# Interface mutations in a minibinder against YhcF

The target was YhcF, a GntR-family DNA-binding transcriptional regulator from Bacteroidota.

Target sequence: MLFTSDKAIYLQIKELVMEKILLEEWLPDTKLPSVRDFGAEIEVNPNTVMRAYDILQQDQIIYNKRGVGFFVSPEARALAQQEKKKEFIETELPTFFKTMHLLKMEINEIINLYNDYKS

Starting minibinder sequence: PPTVEELERALLDDEPYTDIIRAYEEQRRRLGPRAAAEVERRAADVYDAMNRLWVAVQRRKRRGGDDDDADEDDEEIARLAAAFERAYRRLLQ

The predicted pose of the binder on its target:
Amino acid sequence: MLFTSDKAIYLQIKELVMEKILLEEWLPDTKLPSVRDFGAEIEVNPNTVMRAYDILQQDQIIYNKRGVGFFVSPEARALAQQEKKKEFIETELPTFFKTMHLLKMEINEIINLYNDYKS
Amino acid sequence: PPTVEELERALLDDEPYTDIIRAYEEQRRRLGPRAAAEVERRAADVYDAMNRLWVAVQRRKRRGGDDDDADEDDEEIARLAAAFERAYRRLLQ
């Protein structure tokens, strides 16, 4: 697993987990890998994975069953989608709009491009 | 000097790092947004240094003690262990 240097490793692990949930690779009420097993899979120290799992639990994307492990929350996909959408709107979209303005691109142009991408 | 196995055990069995870091983050957040941002940077540095050390320890463990690169690996591990200790000490200031 390759991580970038522009963001804490545990935040990148959180993002990886959210992506697996959004892609429906990890389904509601199924068990996540243990911090030790996931750390071995992505070559990360278990404590760093545990930090990511703690944040995901605070965000209610996963939950813990004492003595068993961590599980995908029933609403995890919706919560992950809401967080990714908020981040996109607040951090990426303003830069995107600035570029559109500089290039004098119109909204209808974007609608057409998006419909083409969707197909 | 600690062996690769002793370092691995310390990074696994000394699970209190996450709890200690979280407690310091909570304490610093109560002091305001500047303190919160600083402790978050320091905590990220600790986790990054911990992970660099962990990867080096795992690599050394896979190679064993007998190849030509063993001394260079051990020197790298010593540097990374010192960097982890400095980051951790800085967080606790």
């Amino acid at each position: 697993m390759l991580f970038t240097s522009d963001k804490a490793i545990y935040l990148q692990i959180k993002e990886l987990v959210m992506e697996k949930i959004l892609l429906e690779e990890w389904l509601p009420d199924t068990k996540l890998p243990s911090v030790r097993d996931f750390g071995a899979e992505i070559e990360v120290n278990p404590n760093t994975v545990m930090r990511a799992y703690d944040i995901l639990q605070q965000d209610q994307i996963i939950y813990n069953k004492r003595g068993v492990g961590f599980f995908v929350s029933p609403e995890a996909r919706a919560l992950a989608q809401q967080e990714k959408k908020k981040e996109f709107i607040e951090t990426e979209l303003p830069t995107f709009f600035k570029t559109m303005h500089l290039l004098k691109m119109e909204i209808n142009e974007i609608i057409n491009l998006y419909n083409d991408y969707k197909s | 000097p600690p062996t690769v196995e002793e370092l691995e055990r310390a990074l696994l069995d000394d699970e209190p790092y996450t709890d200690i870091i979280r407690a310091y983050e909570e304490q610093r957040r109560r002091l305001g947004p500047r303190a919160a941002a600083e402790v978050e940077r320091r905590a990220a540095d600790v986790y990054d240094a911990m992970n660099r050390l962990w990867v080096a320890v795992q690599r050394r463990k896979r190679r064993g003690g007998d190849d030509d690169d063993a001394d260079e690996d051990d020197e790298e591990i010593a540097r990374l262990a010192a960097a982890f200790e400095r980051a951790y000490r800085r967080l606790l200031q």

All structures and binding effects described here were computed, and none was measured.

## The face of helix 3

The first trial introduced Ala44Ile and Met50Gly into helix 3 of the starting binder, the initial template, and predicted binding was much weaker. Ala44 had rested against target Tyr10, and binder Met50 against target Asn45. The variant could not be placed reliably. Isoleucine may have crowded the tyrosine, or glycine may have cost packing and helix stability.

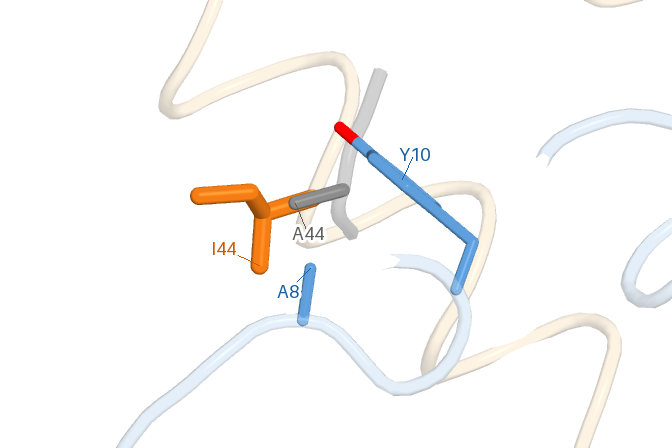
Ala44Ile superposed on the template pose near target Ala8 and Tyr10, with the old side chain gray, the new one orange and target residues blue. Each close-up shows one of several predicted models, with close polar atoms joined by dashes; the text goes by what most predictions agree on, which may be fewer bonds.

At the same binder positions, Ala44Asp with Met50Leu was predicted to be harmful. No dependable complex emerged. Leucine preserved hydrophobic character, but its branching may have fitted poorly against target Asn45, or aspartate may have brought an unwelcome charge beside target Tyr10.

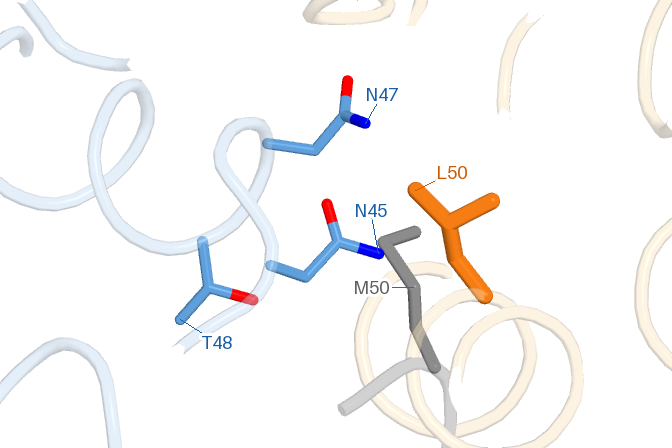
Binder Met50Leu with target Asn45, Asn47 and Thr48.

Combining Met50Ala with Asn51Val weakened predicted binding greatly. Binder Asn51 had lain against target Ile9 and Val44 and hydrogen-bonded to the backbone of target Asn45. Valine offers no polar side-chain group and alanine little reach, although the uncertain pose left both explanations tentative.

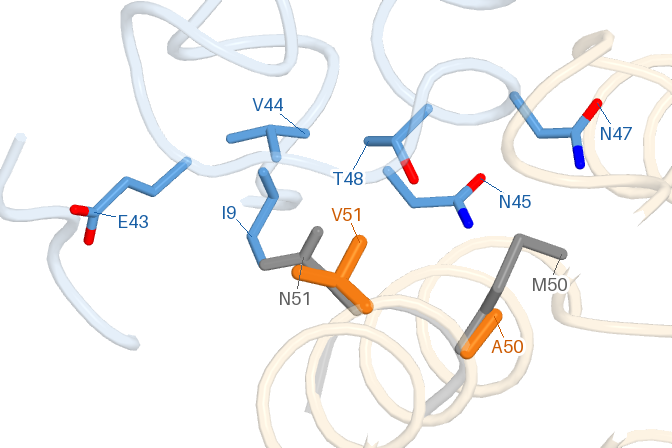
Asn51Val and Met50Ala on the template pose, with target Ile9, Glu43, Val44, Asn45, Asn47 and Thr48.

The pair Asn51Arg and Trp54Thr was predicted to be very harmful. The indole of binder Trp54 had covered target Val44, Asn45 and Pro46. Threonine probably could not span that surface, and arginine may have been too long to replace Asn51. The variant's position on the target was unresolved.

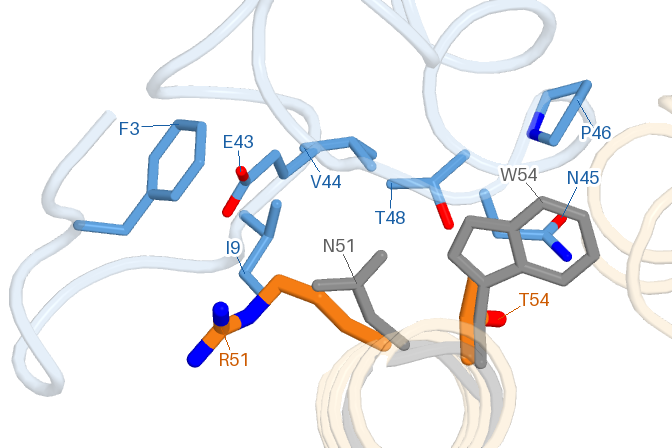
Asn51Arg and Trp54Thr on the template pose, with target Phe3, Ile9, Glu43, Val44, Asn45, Pro46 and Thr48.

The single mutation Ala43Glu, also in helix 3, gave weaker predicted binding. Binder Ala43 had made no consistent contact and the variant had no trustworthy pose, so the contacts did not explain this result.

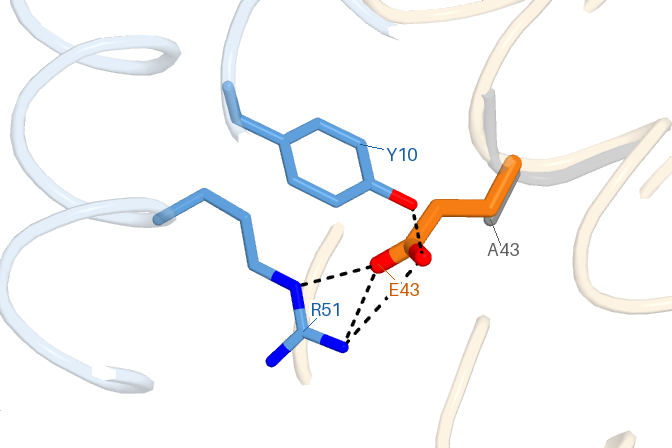
Binder Ala43Glu with target Tyr10 and Arg51.

## The start of helix 2

With Asp14Pro, predicted binding became much stronger, and this variant became the template. Asp14 had no lasting contact with the target, and Pro14 only grazed target Asn47. The larger changes lay elsewhere: binder Leu12 gained a backbone hydrogen bond to Asn47, binder Tyr17 settled against that same residue, and binder Ala44 met target Ala8. Salt bridges from binder Arg22 to target Asp54 and from binder Glu25 to target Arg51 disappeared. Proline restricts the backbone and often suits the start of a helix, so it may have held the neighbouring residues in a shape that complemented Asn47.

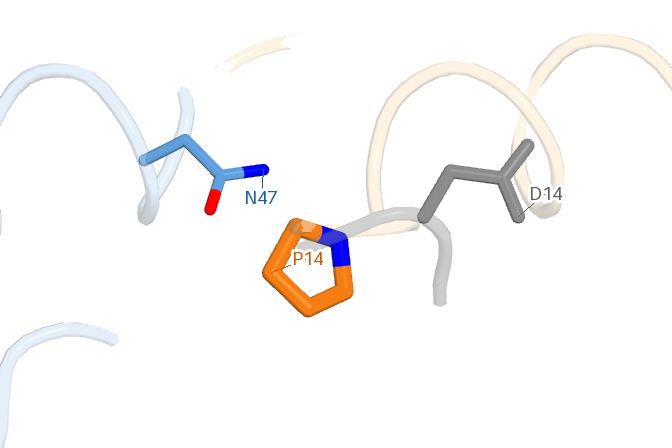
Binder Asp14Pro with target Asn47.

## Helix 3 opposite target Tyr10 and Asn45

On the Pro14 template, Glu40Tyr with Tyr47Asp was predicted to be harmful. Binder Glu40 had hydrogen-bonded to target Tyr10, which Tyr40 merely brushed. Binder Tyr47 had packed against target Tyr10, Thr48 and Arg51, whereas Asp47 hydrogen-bonded to target Thr48 and the backbone of Ile9 and Tyr10. These bonds may not have repaid the lost aromatic packing, though either mutation could have contributed.

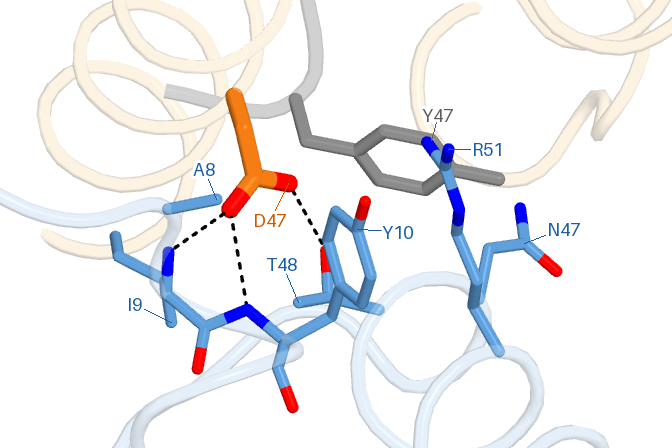
Tyr47Asp with target Ala8, Ile9, Tyr10, Asn47, Thr48 and Arg51.

Met50Ile and Trp54Phe together weakened predicted binding. Phe54 still reached target Asn45 and Pro46, as well as Val44, but Ile50 lost the methionine's contact with Asn45. Hydrogen bonds from the binder Leu11 backbone to target Asn47 and from binder Asn51 to target Thr48 also vanished. The shorter isoleucine, the smaller ring or both may have altered how the helix sat.

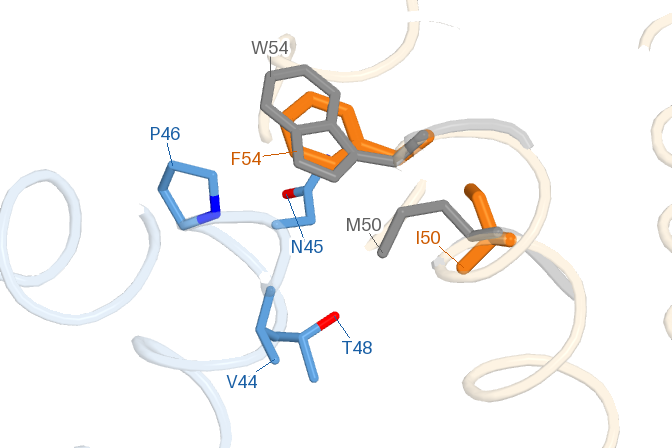
Trp54Phe and Met50Ile with target Val44, Asn45, Pro46 and Thr48.

A trial of Asn51Val alone left predicted binding far weaker. In this template, Asn51 had packed against target Ile9 and Thr48 while hydrogen-bonding to Thr48 and the Asn45 backbone. Although no reliable pose was obtained, the isolated mutation suggested that a branched, nonpolar side chain was ill suited to this partly polar site.

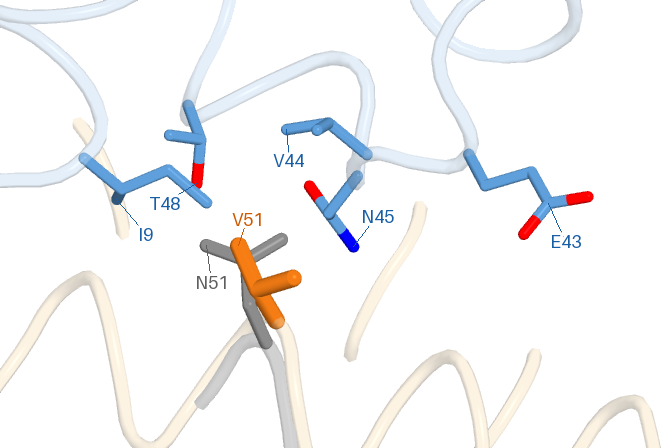
Asn51Val on the template pose, with target Ile9, Glu43, Val44, Asn45 and Thr48.

Ala43Glu with Asp48Val was predicted to be helpful, and both mutations entered the template. Where alanine had scarcely reached target Tyr10, binder Glu43 packed against it and formed a hydrogen bond. Val48 met target Ser5, replacing an aspartate that by then had no steady partner. Binder Asp13 gained a backbone hydrogen bond to target Asn47, and binder Asn51 exchanged its bond to target Thr48 for one to the backbone of target Glu43. Since Ala43Glu alone had been unfavorable in the starting design, the gain may have depended on Val48, the Pro14 background or both.

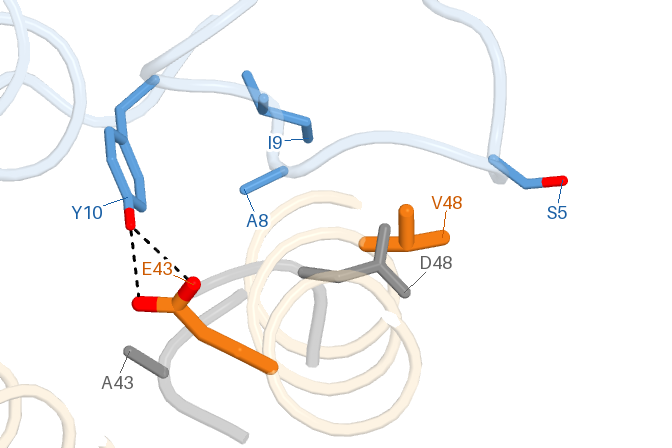
Ala43Glu and Asp48Val with target Ser5, Ala8, Ile9 and Tyr10.

## Helix 2 opposite target Arg51

Pro16Leu and Ile21Gln, both in helix 2, strengthened predicted binding and were carried forward. Ile21 had leaned on target Arg51, and Gln21 kept that contact while adding a hydrogen bond, consistent with an amide's ability to accept one from arginine. Leu16 lightly touched target Asn47, whereas Pro16 had lacked a regular contact. Binder Tyr17 gave up a hydrogen bond to target Asn45 but gained one to target Asp54, along with packing against target Met50 and Arg51. Binder Leu12 lost its backbone bond to target Asn47, and binder Ala44 its contact with target Lys7. Either mutation could have helped reposition Tyr17.

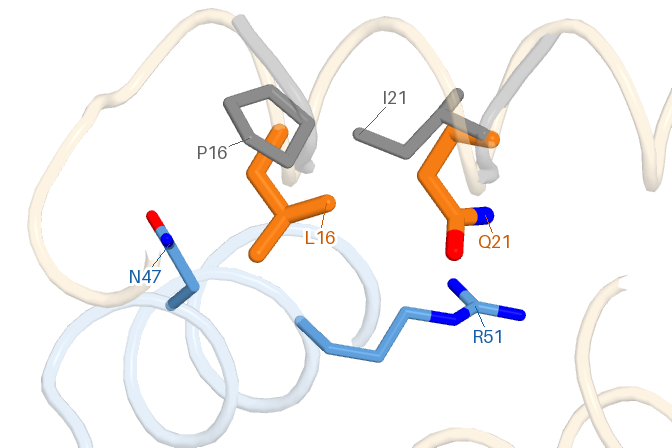
Ile21Gln and Pro16Leu with target Asn47 and Arg51, the earlier binder superposed on the variant's pose.

## Contacts across the three helices

On this template, Ala44Gly with Asn51Tyr was predicted to be severely harmful. Ala44 had touched target Ala8, while Asn51 had engaged target Ile9 and the Asn45 backbone. The variant found no well-defined placement. Tyrosine was plausibly too bulky, and glycine may have loosened helix 3.

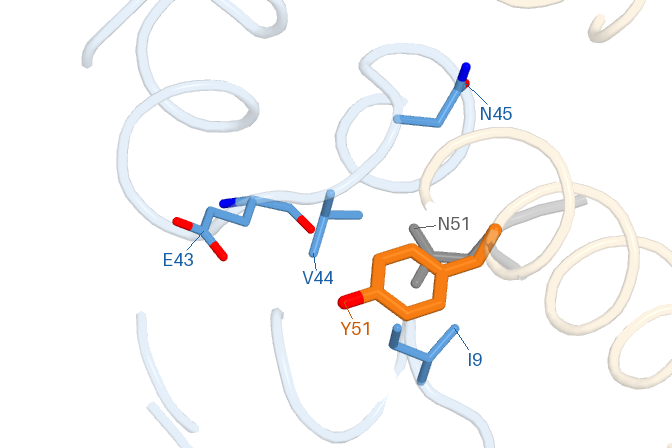
Asn51Tyr on the template pose, with target Ile9, Glu43, Val44 and Asn45.

After Tyr17Glu and Ala44Thr, predicted binding was weaker. Glu17 formed a salt bridge with target Arg51 but lacked the tyrosine's contacts with target Met50 and Asp54. Thr44 reached target Asp6 and Lys7 in addition to Ala8. Hydrogen bonds elsewhere were rearranged, and binder Met50 drew away from target Asn45 and Asn47. The new contacts apparently did not compensate for those lost.

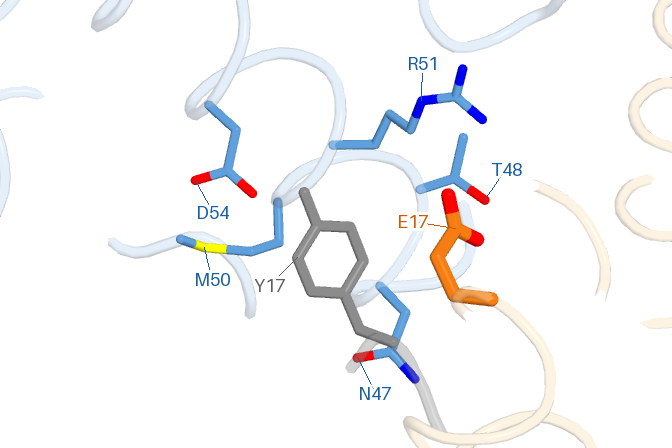
Tyr17Glu with target Asn47, Thr48, Met50, Arg51 and Asp54.

Leu16Ser with Tyr47Leu produced much weaker predicted binding. Ser16 lost a marginal contact with target Asn47, and Leu47 retained target Tyr10 but not Thr48 or Arg51. Binder Tyr17 also parted from target Met50 and Asp54, and binder Met50 from target Asn45. The Tyr47 ring may have braced the wider interface, although its role was not isolated.

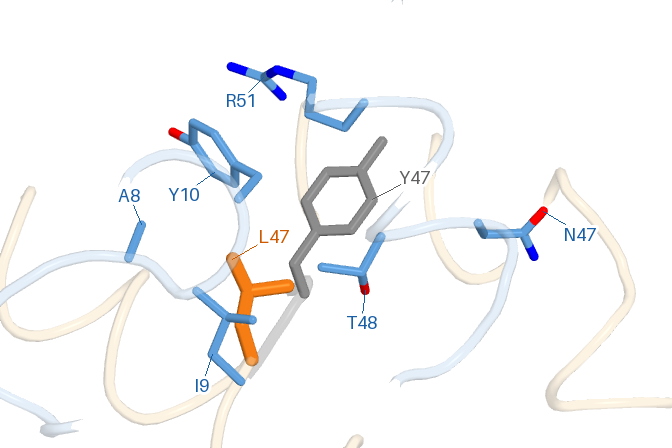
Tyr47Leu with target Ala8, Ile9, Tyr10, Asn47, Thr48 and Arg51.

Leu12Ala in helix 1, paired with Asn51Asp, was predicted to be harmless but offered no clear gain, so the template stayed. Ala12 kept the contact with target Pro46 and lost that with Arg36. Asp51 remained against target Ile9 and hydrogen-bonded to target Thr48 instead of the Asn45 backbone. Binder Glu43 lost its bond to target Tyr10, and binder Tyr47 its packing with Thr48. Aspartate resembles asparagine in shape, suggesting that size and polarity mattered more here than any particular hydrogen bond.

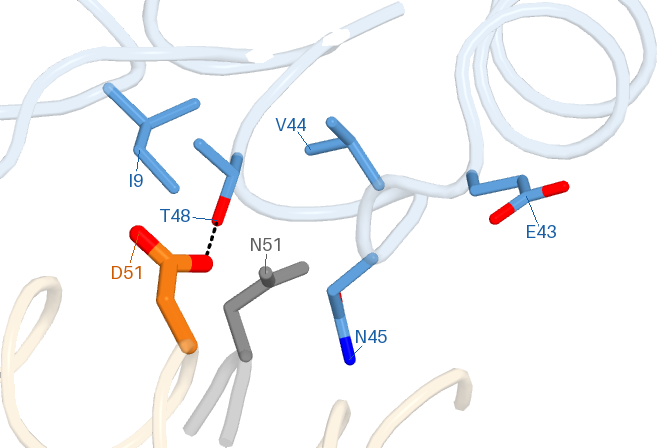
Asn51Asp with target Ile9, Glu43, Val44, Asn45 and Thr48.

Glu40Trp with Trp54Ile sharply weakened predicted binding. Glu40 had only skimmed target Tyr10 in this template, whereas Trp54 had lain across target Val44, Asn45 and Pro46. Loss of that broad ring was a plausible cause, but without a credible pose, interference from Trp40 could not be excluded.

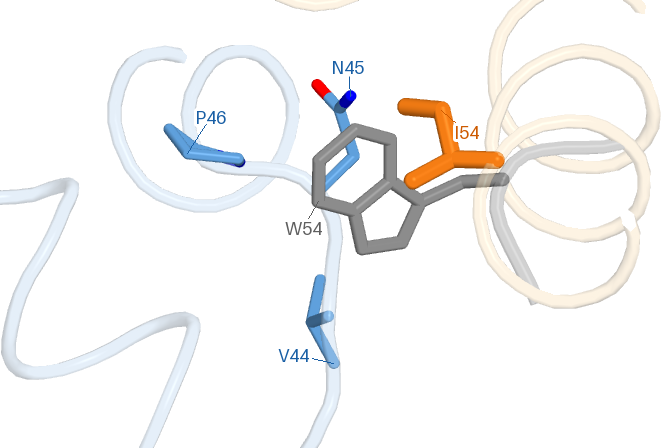
Trp54Ile on the template pose, with target Val44, Asn45 and Pro46.

## The interface as a whole

The best design carried Asp14Pro, Pro16Leu, Ile21Gln, Ala43Glu and Asp48Val. Its interface was modelled with confidence, and its predicted binding was much stronger than that of the starting design.

Final sequence: PPTVEELERALLDPELYTDIQRAYEEQRRRLGPRAAAEVERREADVYVAMNRLWVAVQRRKRRGGDDDDADEDDEEIARLAAAFERAYRRLLQ

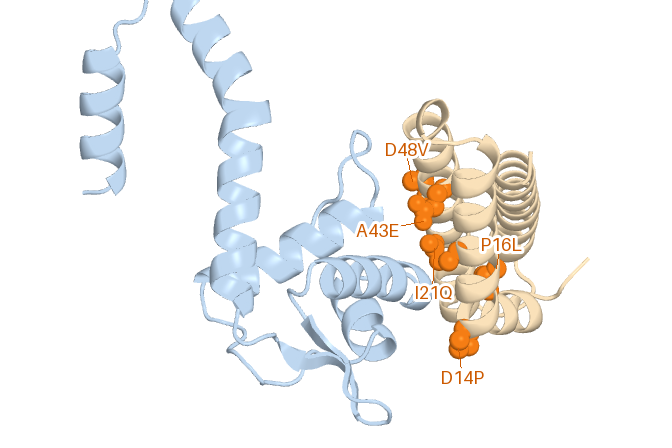
The final complex, with the target pale blue, the binder pale orange and side chains that differ from the start as orange spheres.

The predictions favored a binder that presented the backbone of residues 11 and 13 to target Asn47, supported by proline at 14, the only mutation predicted to help on its own. On helix 2, they favored tyrosine at 17, spanning target Asn47, Met50, Arg51 and Asp54, and a hydrogen-bonding glutamine at 21 beside Arg51, accompanied by leucine at 16.

On helix 3, the preferred arrangement had large aromatic rings at 47, against target Tyr10, Thr48 and Arg51, and at 54, over target Val44 to Pro46. It also had alanine at 44, a flexible methionine at 50 and a compact polar residue, asparagine or aspartate, at 51. Glutamate at binder position 43 engaged target Tyr10 and formed a salt bridge with Arg51, but was favored only alongside Pro14 and Val48. The clearest substitution to avoid was valine at 51. Paired mutations also argued, less directly, against bulky residues there, against replacing binder Ala44 or Met50, and against removing the aromatic rings at 17, 47 and 54.